# Reshaping a nanobody against a RelE/ParE family toxin

The target, a bacterial type II toxin-antitoxin system toxin: MEITWSPQSLEDIENIGDYIAQDSPSDAQNFITKLIDSTQRLKEFPQSGHLVEENPMFRQLICQGYRIIYYLSENEVNIITVLCPGQLTKI

The starting nanobody: QVQLQESGGGLVQPGGSLRLSCAASGLEKGILIMSWYRQAPGKERELVATTVDEIGWTQYADSVKGRFTISRDNAKNTVSLQMNSLKPEDTAVYYCNLISFARVGSSNYWGQGTQVTVSS

Here is the predicted structure of the unmutated complex.
């Protein structure tokens, strides 16, 4: 299956990268690399993320405390947002 | 197969400018992280600038902020580093780095390096 990132999820990644880069641009680059890399298994195992209890049409992955929220359509894994640690789900 | 070809290094006086280019071929569709690193003699390789295609996230090492600009030319699949107000401390071998997520997992590619020398 292919991975599609929503406009919101891209903005979330940019904001997280900017936040980490205040301390270390290198750490921010490493985190974004790991975050993107962590989603690649969804191409082969799209159902490997845990269901979101409050709305089971969504699933999530966790990368260093950040929650990657996605849903499945016919041929796509659709990443809709990336939430900071402790951030409430607003889907 | 992905191939990287760097160009634009050379000798320049302090206060001068250089533009490095990294031409990439064989790219597959997907997210790309494009970076420039440098290594001075006797020192560890360090990140200079990085940008993430599609997202637009861009960051610089503190030592080059305001002087260097990373950019991409989509038409030619080229990533560039414009280096202004060069200092002797910028003398290093500069490396293009590309991380591709077009397949399951990621692939990491490095250029051969181009020498930048800032000297009177």
């Amino acid at each position: 299956m292919e991975i599609t990132w929503s406009p919101q999820s891209l903005e979330d990644i940019e904001n997280i990268g900017d936040y980490i880069a205040q301390d270390s641009p290198s750490d921010a680059q490493n985190f974004i690399t790991k975050l993107i890399d962590s989603t690649q298994r969804l191409k082969e195992f799209p159902q490997s993320g845990h269901l979101v209890e409050e709305n089971p049409m969504f699933r999530q992955l966790i990368c260093q405390g950040y929650r990657i929220i996605y849903y499945l359509s016919e041929n796509e894994v659709n990443i809709i947002t990336v939430l900071c640690p402790g951030q409430l789900t607003k889907i | 197969q992905v191939q990287l070809q760097e160009s634009g290094g050379g000798l320049v006086q302090p206060g001068g400018s250089l533009r490095l280019s990294c031409a990439a071929s064989g790219l597959e569709k997907g997210i790309l992280i494009m970076s420039w690193y440098r290594q001075a003699p006797g020192k560890e390789r360090e990140l200079v600038a990085t940008t993430v295609d599609e997202i637009g996230w861009t960051q610089y090492a503190d030592s080059v902020k305001g002087r260097f600009t990373i950019s991409r030319d989509n038409a030619k699949n080229t990533v560039s580093l414009q280096m202004n107000s060069l200092k002797p401390e910028d003398t290093a071998v500069y490396y293009c780095n590309l991380i591709s997520f077009a397949r399951v997992g990621s692939s990491n590619y490095w250029g051969q390096g181009t020498q930048v020398t800032v000297s009177s």

The site is a mostly helical face of the target, running from Leu10 to Lys43, plus Trp5 on a strand. The nanobody meets it with its three binding loops, CDR1, CDR2 and CDR3, and a little framework. Numbering runs sequentially along each chain rather than following an antibody scheme. All structures and binding effects here are computed predictions, not laboratory measurements.

## Trial 1: What do valine in place of Ala102 and isoleucine in place of Arg103 do in CDR3?

Result: Predicted affinity is far lower, and the starting design stays. Ala102 originally grazes target Lys43, and Arg103 has a backbone hydrogen bond to it. The variant has no reliable pose. Two branched side chains may restrict the loop's shape.

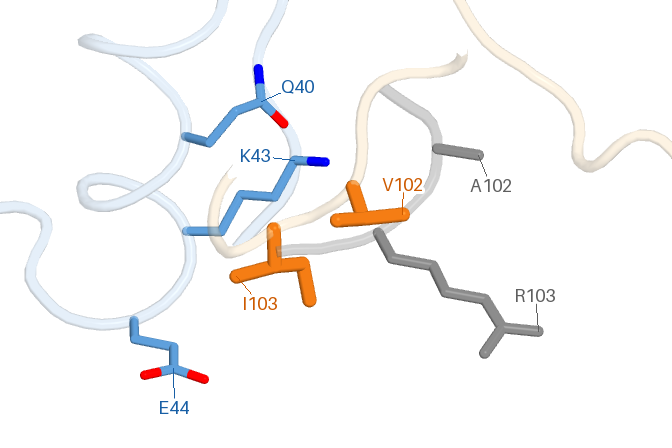
Val102 and Ile103 overlaid near target Gln40, Lys43 and Glu44, with old side chains gray, new ones orange and target residues blue. Throughout, dashed lines are the polar contacts of just the one model drawn; a bond that most other predictions lack is treated as absent in the text.

## Trial 2: How does serine in place of Gly105 fare in CDR3?

Result: The change is predicted to stabilize the complex, giving a new best design so far. Gly105 brushes target Asp37 and Gln40, while serine makes no lasting contact. The contacts do not explain the gain, though serine may make the loop less floppy.

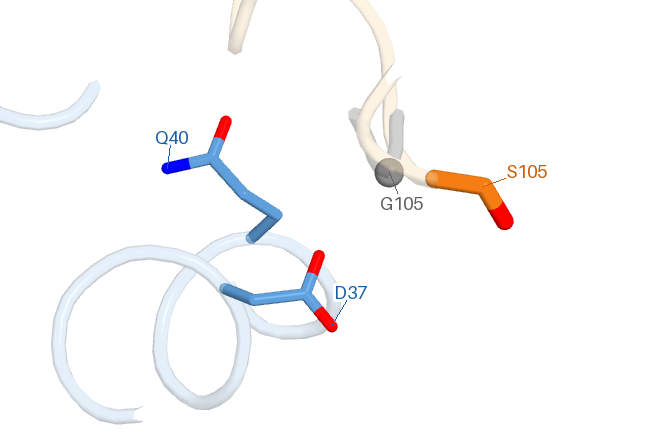
Serine in place of Gly105, with target Asp37 and Gln40.

## Trial 3: What about threonine in place of Ile55 in CDR2?

Result: The complex is predicted to be greatly destabilized, so isoleucine stays. Ile55 rests against target Leu10 and Ile13, and with threonine no dependable pose emerges. A smaller side chain bearing a hydroxyl probably suits this hydrophobic patch poorly.

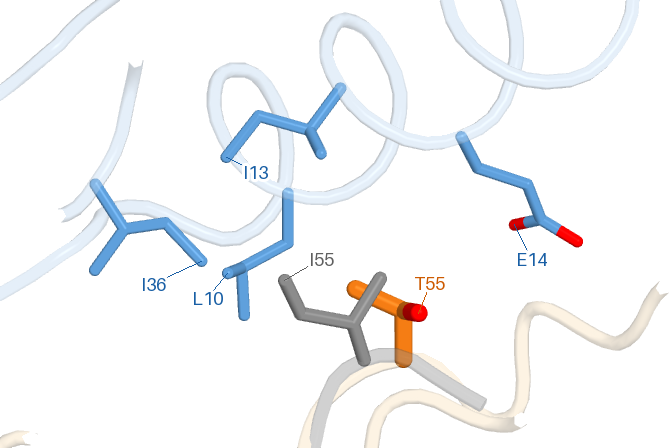
Threonine in place of Ile55, with target Leu10, Ile13, Glu14 and Ile36.

## Trial 4: What follows from asparagine in place of Asp53, tryptophan in place of Phe101 and glycine in place of Arg103?

Result: Predicted affinity is higher, and all three changes carry forward. In CDR3, Trp101 covers target Thr33, Ile36, Asp37 and Gln40 as phenylalanine does, and adds a hydrogen bond to Asp37, which its ring NH can donate. The backbone bond to target Lys43 passes from position 101 to Gly103, where arginine by now makes only glancing contact. Position 53, in CDR2, stays off the target.

Elsewhere, framework Tyr37 gains a hydrogen bond to target Gln29 and Val104 reaches target Gln40, while Ile55 loses target Leu10. No single change can take the credit.

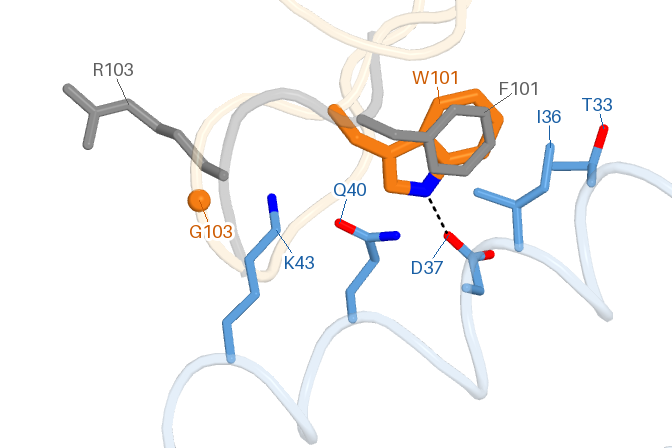
Trp101 and Gly103, with target Thr33, Ile36, Asp37, Gln40 and Lys43.

## Trial 5: How do proline in place of Ile33 and asparagine in place of Ile99 fare?

Result: The pair is predicted to destabilize the complex severely and is dropped. Ile33 in CDR1 lies against target Gln29 and Thr33, and Ile99 in CDR3 also meets that threonine. The variant cannot be placed with confidence. Proline may distort the backbone, and asparagine offers less nonpolar surface.

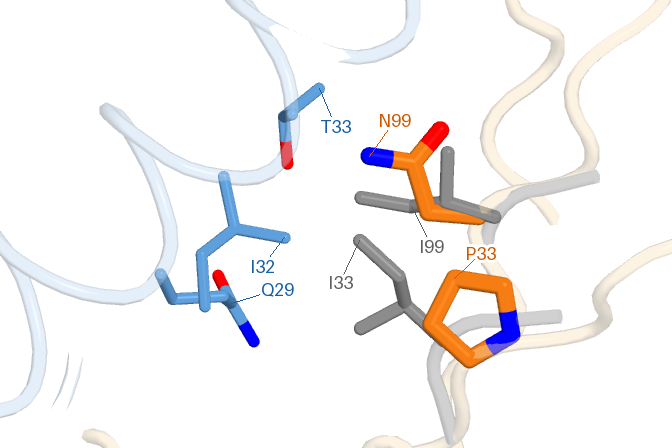
Pro33 and Asn99 overlaid near target Gln29, Ile32 and Thr33.

## Trial 6: What do valine in place of Ile99 and lysine in place of Val104 do in CDR3?

Result: Predicted affinity is lower, and neither change is kept. Lys104 forms a salt bridge with target Glu44, replacing valine's packing against target Gln40 and Glu44. The shorter Val99 loses target Thr33. Although Ile55 regains target Leu10 and Trp101 gains a backbone bond to target Lys43, the lost packing may matter more. Exposed salt bridges often add little, since water competes for both charges.

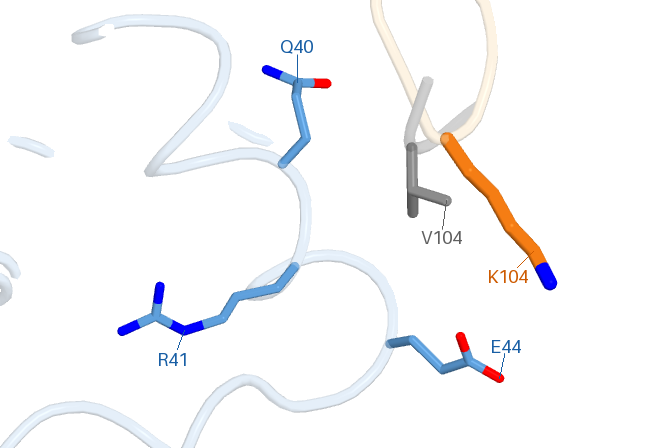
Lysine in place of Val104, with target Gln40, Arg41 and Glu44.

## Trial 7: What about proline in place of Trp57, leucine in place of Ile99 and serine in place of Val104?

Result: Predicted affinity falls steeply, leaving the best design so far unchanged. Trp57 in CDR2 spans target Glu14, Gly17, Ala28, Gln29 and Ile32 and hydrogen bonds to target Asp18. The variant docks elsewhere, with Pro57 on target Met57 and Tyr71. In CDR3, Leu99 and Ser104 also leave the site, for target Glu54 and Cys84 respectively. Losing the broad tryptophan ring is a plausible cause, though not an isolated one.

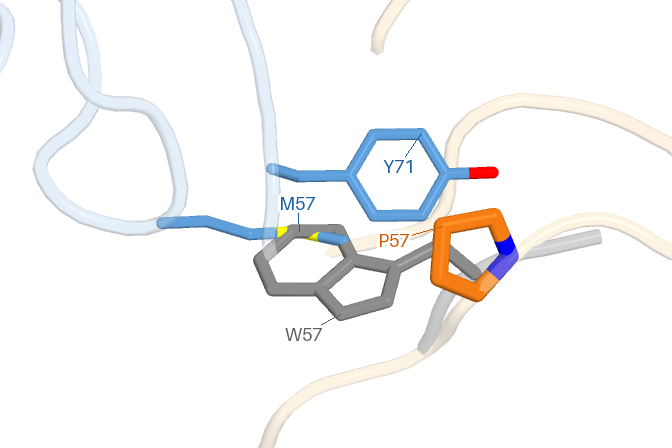
Proline in place of Trp57, overlaid near target Met57 and Tyr71.

## Trial 8: What follows from asparagine in place of Thr50, leucine in place of Gly103 and asparagine in place of Val104?

Result: A large destabilization is predicted, and the changes are discarded. The pose shifts, costing Thr50 in CDR2 its hydrogen bond to target Gln29, Gly103 its backbone bond to target Lys43, and Val104 its packing. Asn50 and Asn104 merely skim target Leu10 and Pro25 respectively, and Leu103 finds no steady partner. Disturbing two loops at once may leave too little to hold the original orientation.

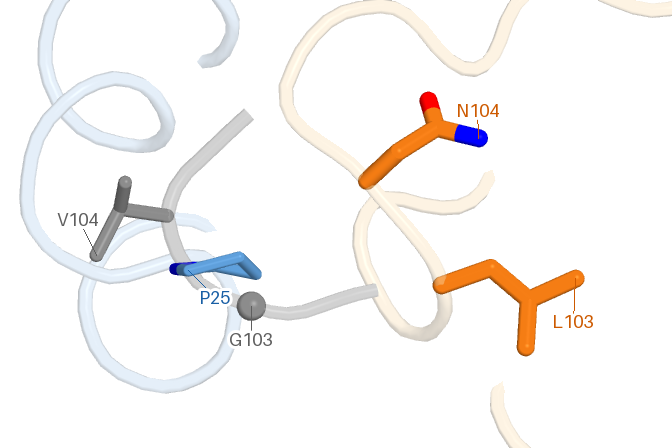
Leu103 and Asn104 overlaid, with target Pro25.

## Trial 9: How do aspartate in place of Glu54 and phenylalanine in place of both Trp57 and Trp101 fare?

Result: Predicted affinity is much lower, with no trustworthy pose, so the earlier residues stay. Glu54 in CDR2 only grazes target Leu10, but the tryptophans pack widely and hydrogen bond to target Asp18 and Asp37. Phenylalanine is smaller and has no side-chain donor. Earlier designs tolerate Phe101, which casts suspicion on position 57 or the combination.

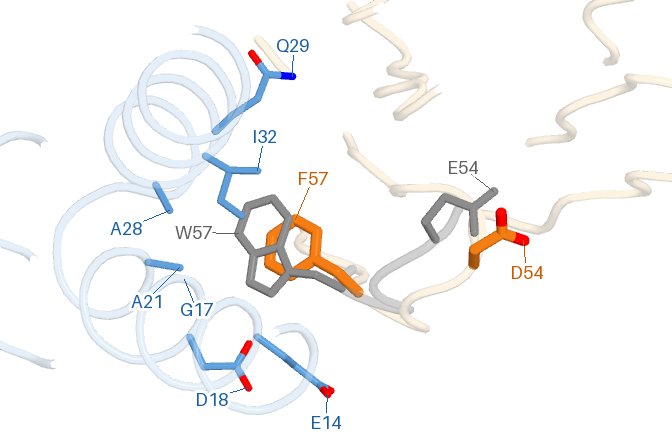
Asp54 and Phe57 overlaid near target Glu14, Gly17, Asp18 and Ile32.

## Trial 10: What do valine in place of both Ile55 and Ile99, and serine in place of Gly103, do?

Result: The set is predicted to destabilize the complex and is not kept. The nanobody reorients: position 55 moves from target Ile13 and Glu14 to target Ile36, Asp37 and Gln40. Val99 leaves target Thr33 and brushes target Glu14, while Ser103 lacks the bond to target Lys43. The shorter valines may fill the original site less well.

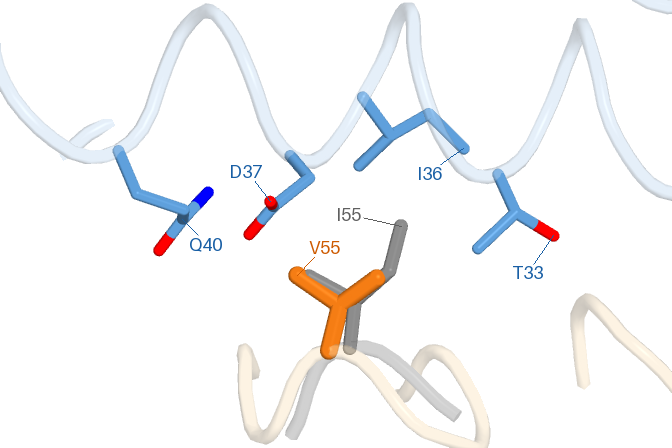
Valine in place of Ile55, overlaid near target Thr33, Ile36, Asp37 and Gln40.

## Trial 11: What about aspartate in place of Ile31, tyrosine in place of Ser35 and serine in place of Gly103?

Result: Predicted affinity drops sharply, no convincing pose appears, and the changes are dropped. In CDR1, Ile31 sits against target Trp5 and Ile36, while Ser35 hydrogen bonds to target Gln29. Gly103 holds the backbone bond to target Lys43. Aspartate would press a charge against a hydrophobic patch and tyrosine may crowd the interface, but their effects cannot be separated.

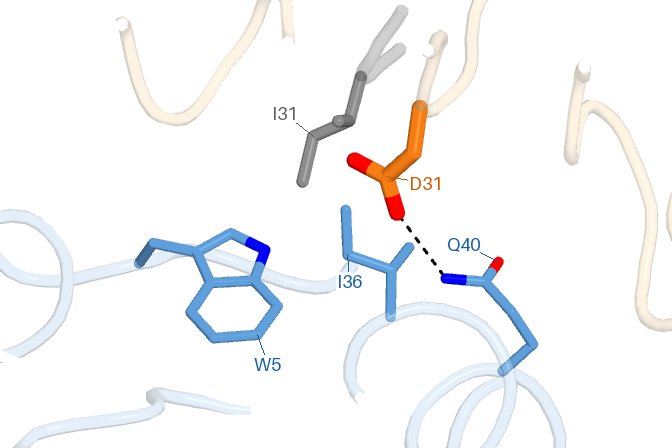
Aspartate in place of Ile31, with target Trp5, Ile36 and Gln40.

## Trial 12: What follows in CDR2 from aspartate in place of Thr50, tyrosine in place of Glu54 and isoleucine in place of Gln59?

Result: The complex is predicted to be far less stable, and none carries forward. Beforehand, Thr50 hydrogen bonds to target Gln29, Glu54 skims target Leu10, and Gln59 bonds to target Asp18 while touching target Ala21. Afterwards the pose is unresolved. Isoleucine cannot supply glutamine's hydrogen bond, and Asp50 may bury a charge.

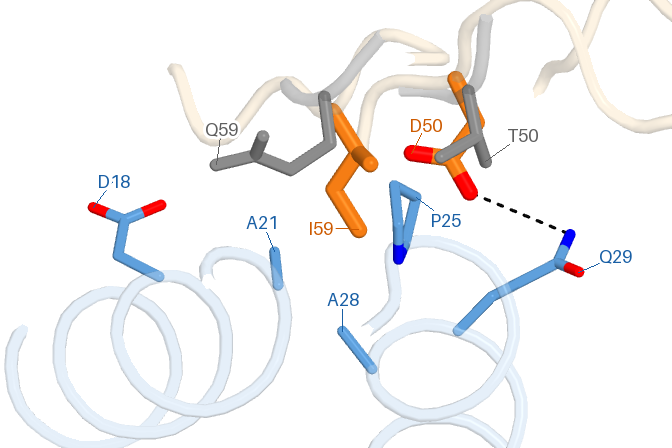
Asp50 and Ile59, with target Asp18, Ala21 and Gln29.

## Trial 13: How do tyrosine in place of both Trp101 and Val104, and tryptophan in place of Gly103, fare?

Result: Predicted affinity is far lower, so CDR3 stays as it is. The original residues contact the target from Thr33 to Glu44, with hydrogen bonds to its Asp37 and Lys43, whereas the variant has no reliable placement. Three large rings so close together may overcrowd the loop.

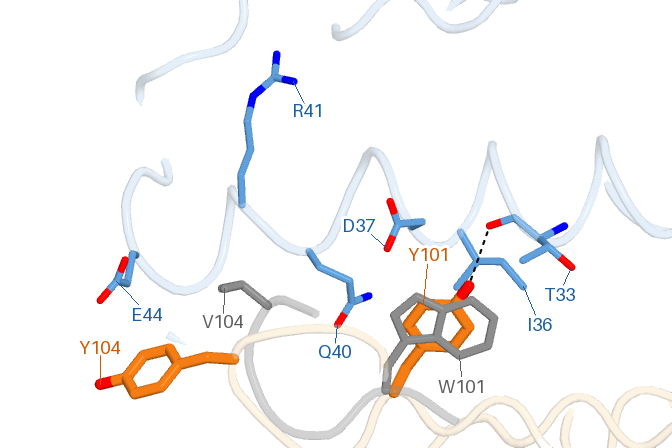
Tyr101 and Tyr104, with target Thr33, Asp37, Gln40 and Glu44.

## Trial 14: What do lysine in place of Gly56 and histidine in place of Ser106 do?

Result: The pair is predicted to stabilize the complex and joins the best design so far. In CDR3, Ser106 offers a hydrogen bond to target Asp37. Histidine keeps that, adds a backbone bond, and packs against target Thr33 and Asp37. In CDR2, Lys56 only brushes target Glu14, as glycine does, though their opposite charges may help.

Ile55 regains target Leu10, while Ile99 loses target Thr33, Trp101 its packing on target Asp37, and Val104 its contact with target Gln40. The contacts point to histidine, but neither change is tested alone.

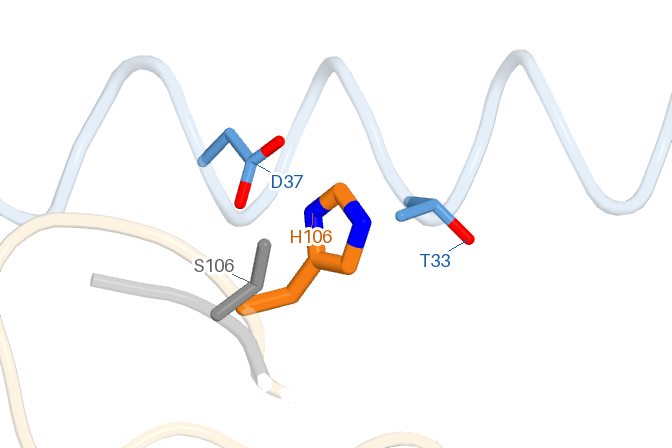
Histidine in place of Ser106, with target Thr33 and Asp37.

## Trial 15: What about asparagine in place of Gln59 in CDR2?

Result: Predicted affinity is lower, and glutamine stays. Asparagine still touches target Ala21 but loses the hydrogen bond to target Asp18. It carries the same amide on a chain one carbon shorter, so reach is the likely difference.

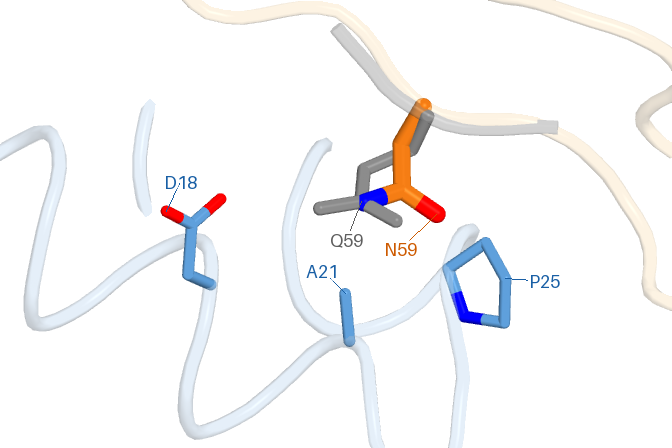
Asparagine in place of Gln59, with target Asp18, Ala21 and Pro25.

## Trial 16: What follows from tryptophan in place of Met34, threonine in place of Ile55 and serine in place of His106?

Result: The set is predicted to destabilize the complex greatly, yields no dependable pose, and is discarded. Met34 in CDR1 has no steady target contact, so tryptophan there may disturb the nanobody's own packing. Serine gives up histidine's ring against target Thr33 and Asp37. Thr55, facing target Leu10 and Ile13, is already predicted to be very costly alone.

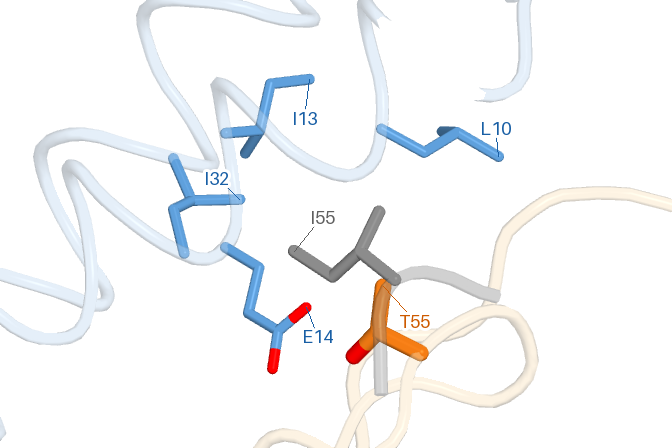
Threonine in place of Ile55, overlaid near target Leu10, Ile13, Glu14 and Ile32.

## What this target wants from a binder

The best design overall comes from trial 14: QVQLQESGGGLVQPGGSLRLSCAASGLEKGILIMSWYRQAPGKERELVATTVNEIKWTQYADSVKGRFTISRDNAKNTVSLQMNSLKPEDTAVYYCNLISWAGVSHSNYWGQGTQVTVSS

It carries Asn53, Lys56, Trp101, Gly103, Ser105 and His106. Its modelled interface is confident, and its predicted affinity is far higher than the starting design's.

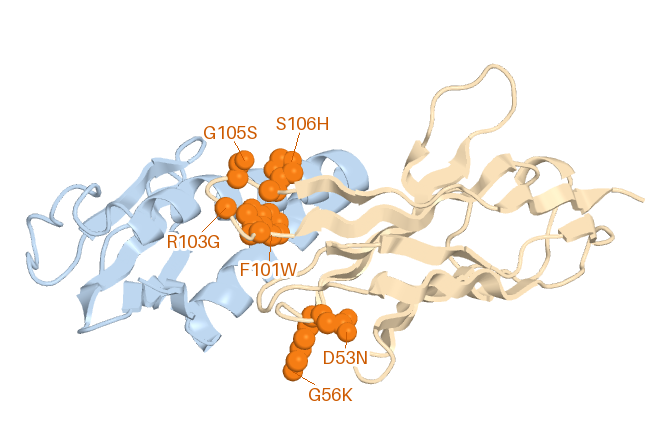
The final complex, with the target pale blue, the nanobody pale orange and changed side chains as orange spheres.

The predictions favor hydrophobic side chains on the target's nonpolar patches: Ile31 against target Trp5 and Ile36, and Ile55 against target Leu10 and Ile13. Ile33 and framework Leu47 add packing, and the broad ring of Trp57 spreads across the helical face.

They also favor well-placed hydrogen bonding groups. Trp57 and the long Gln59 serve target Asp18, Trp101 and His106 serve target Asp37, and Ser35, Tyr37 and Thr50 gather around target Gln29.

The clearest things to avoid, each tested alone, are small, polar threonine at binder position 55 and a shorter amide at 59. Combined changes also argue, less directly, against shrinking Trp57, putting charge at 31 or 50, and crowding positions 102 to 104 with bulky side chains.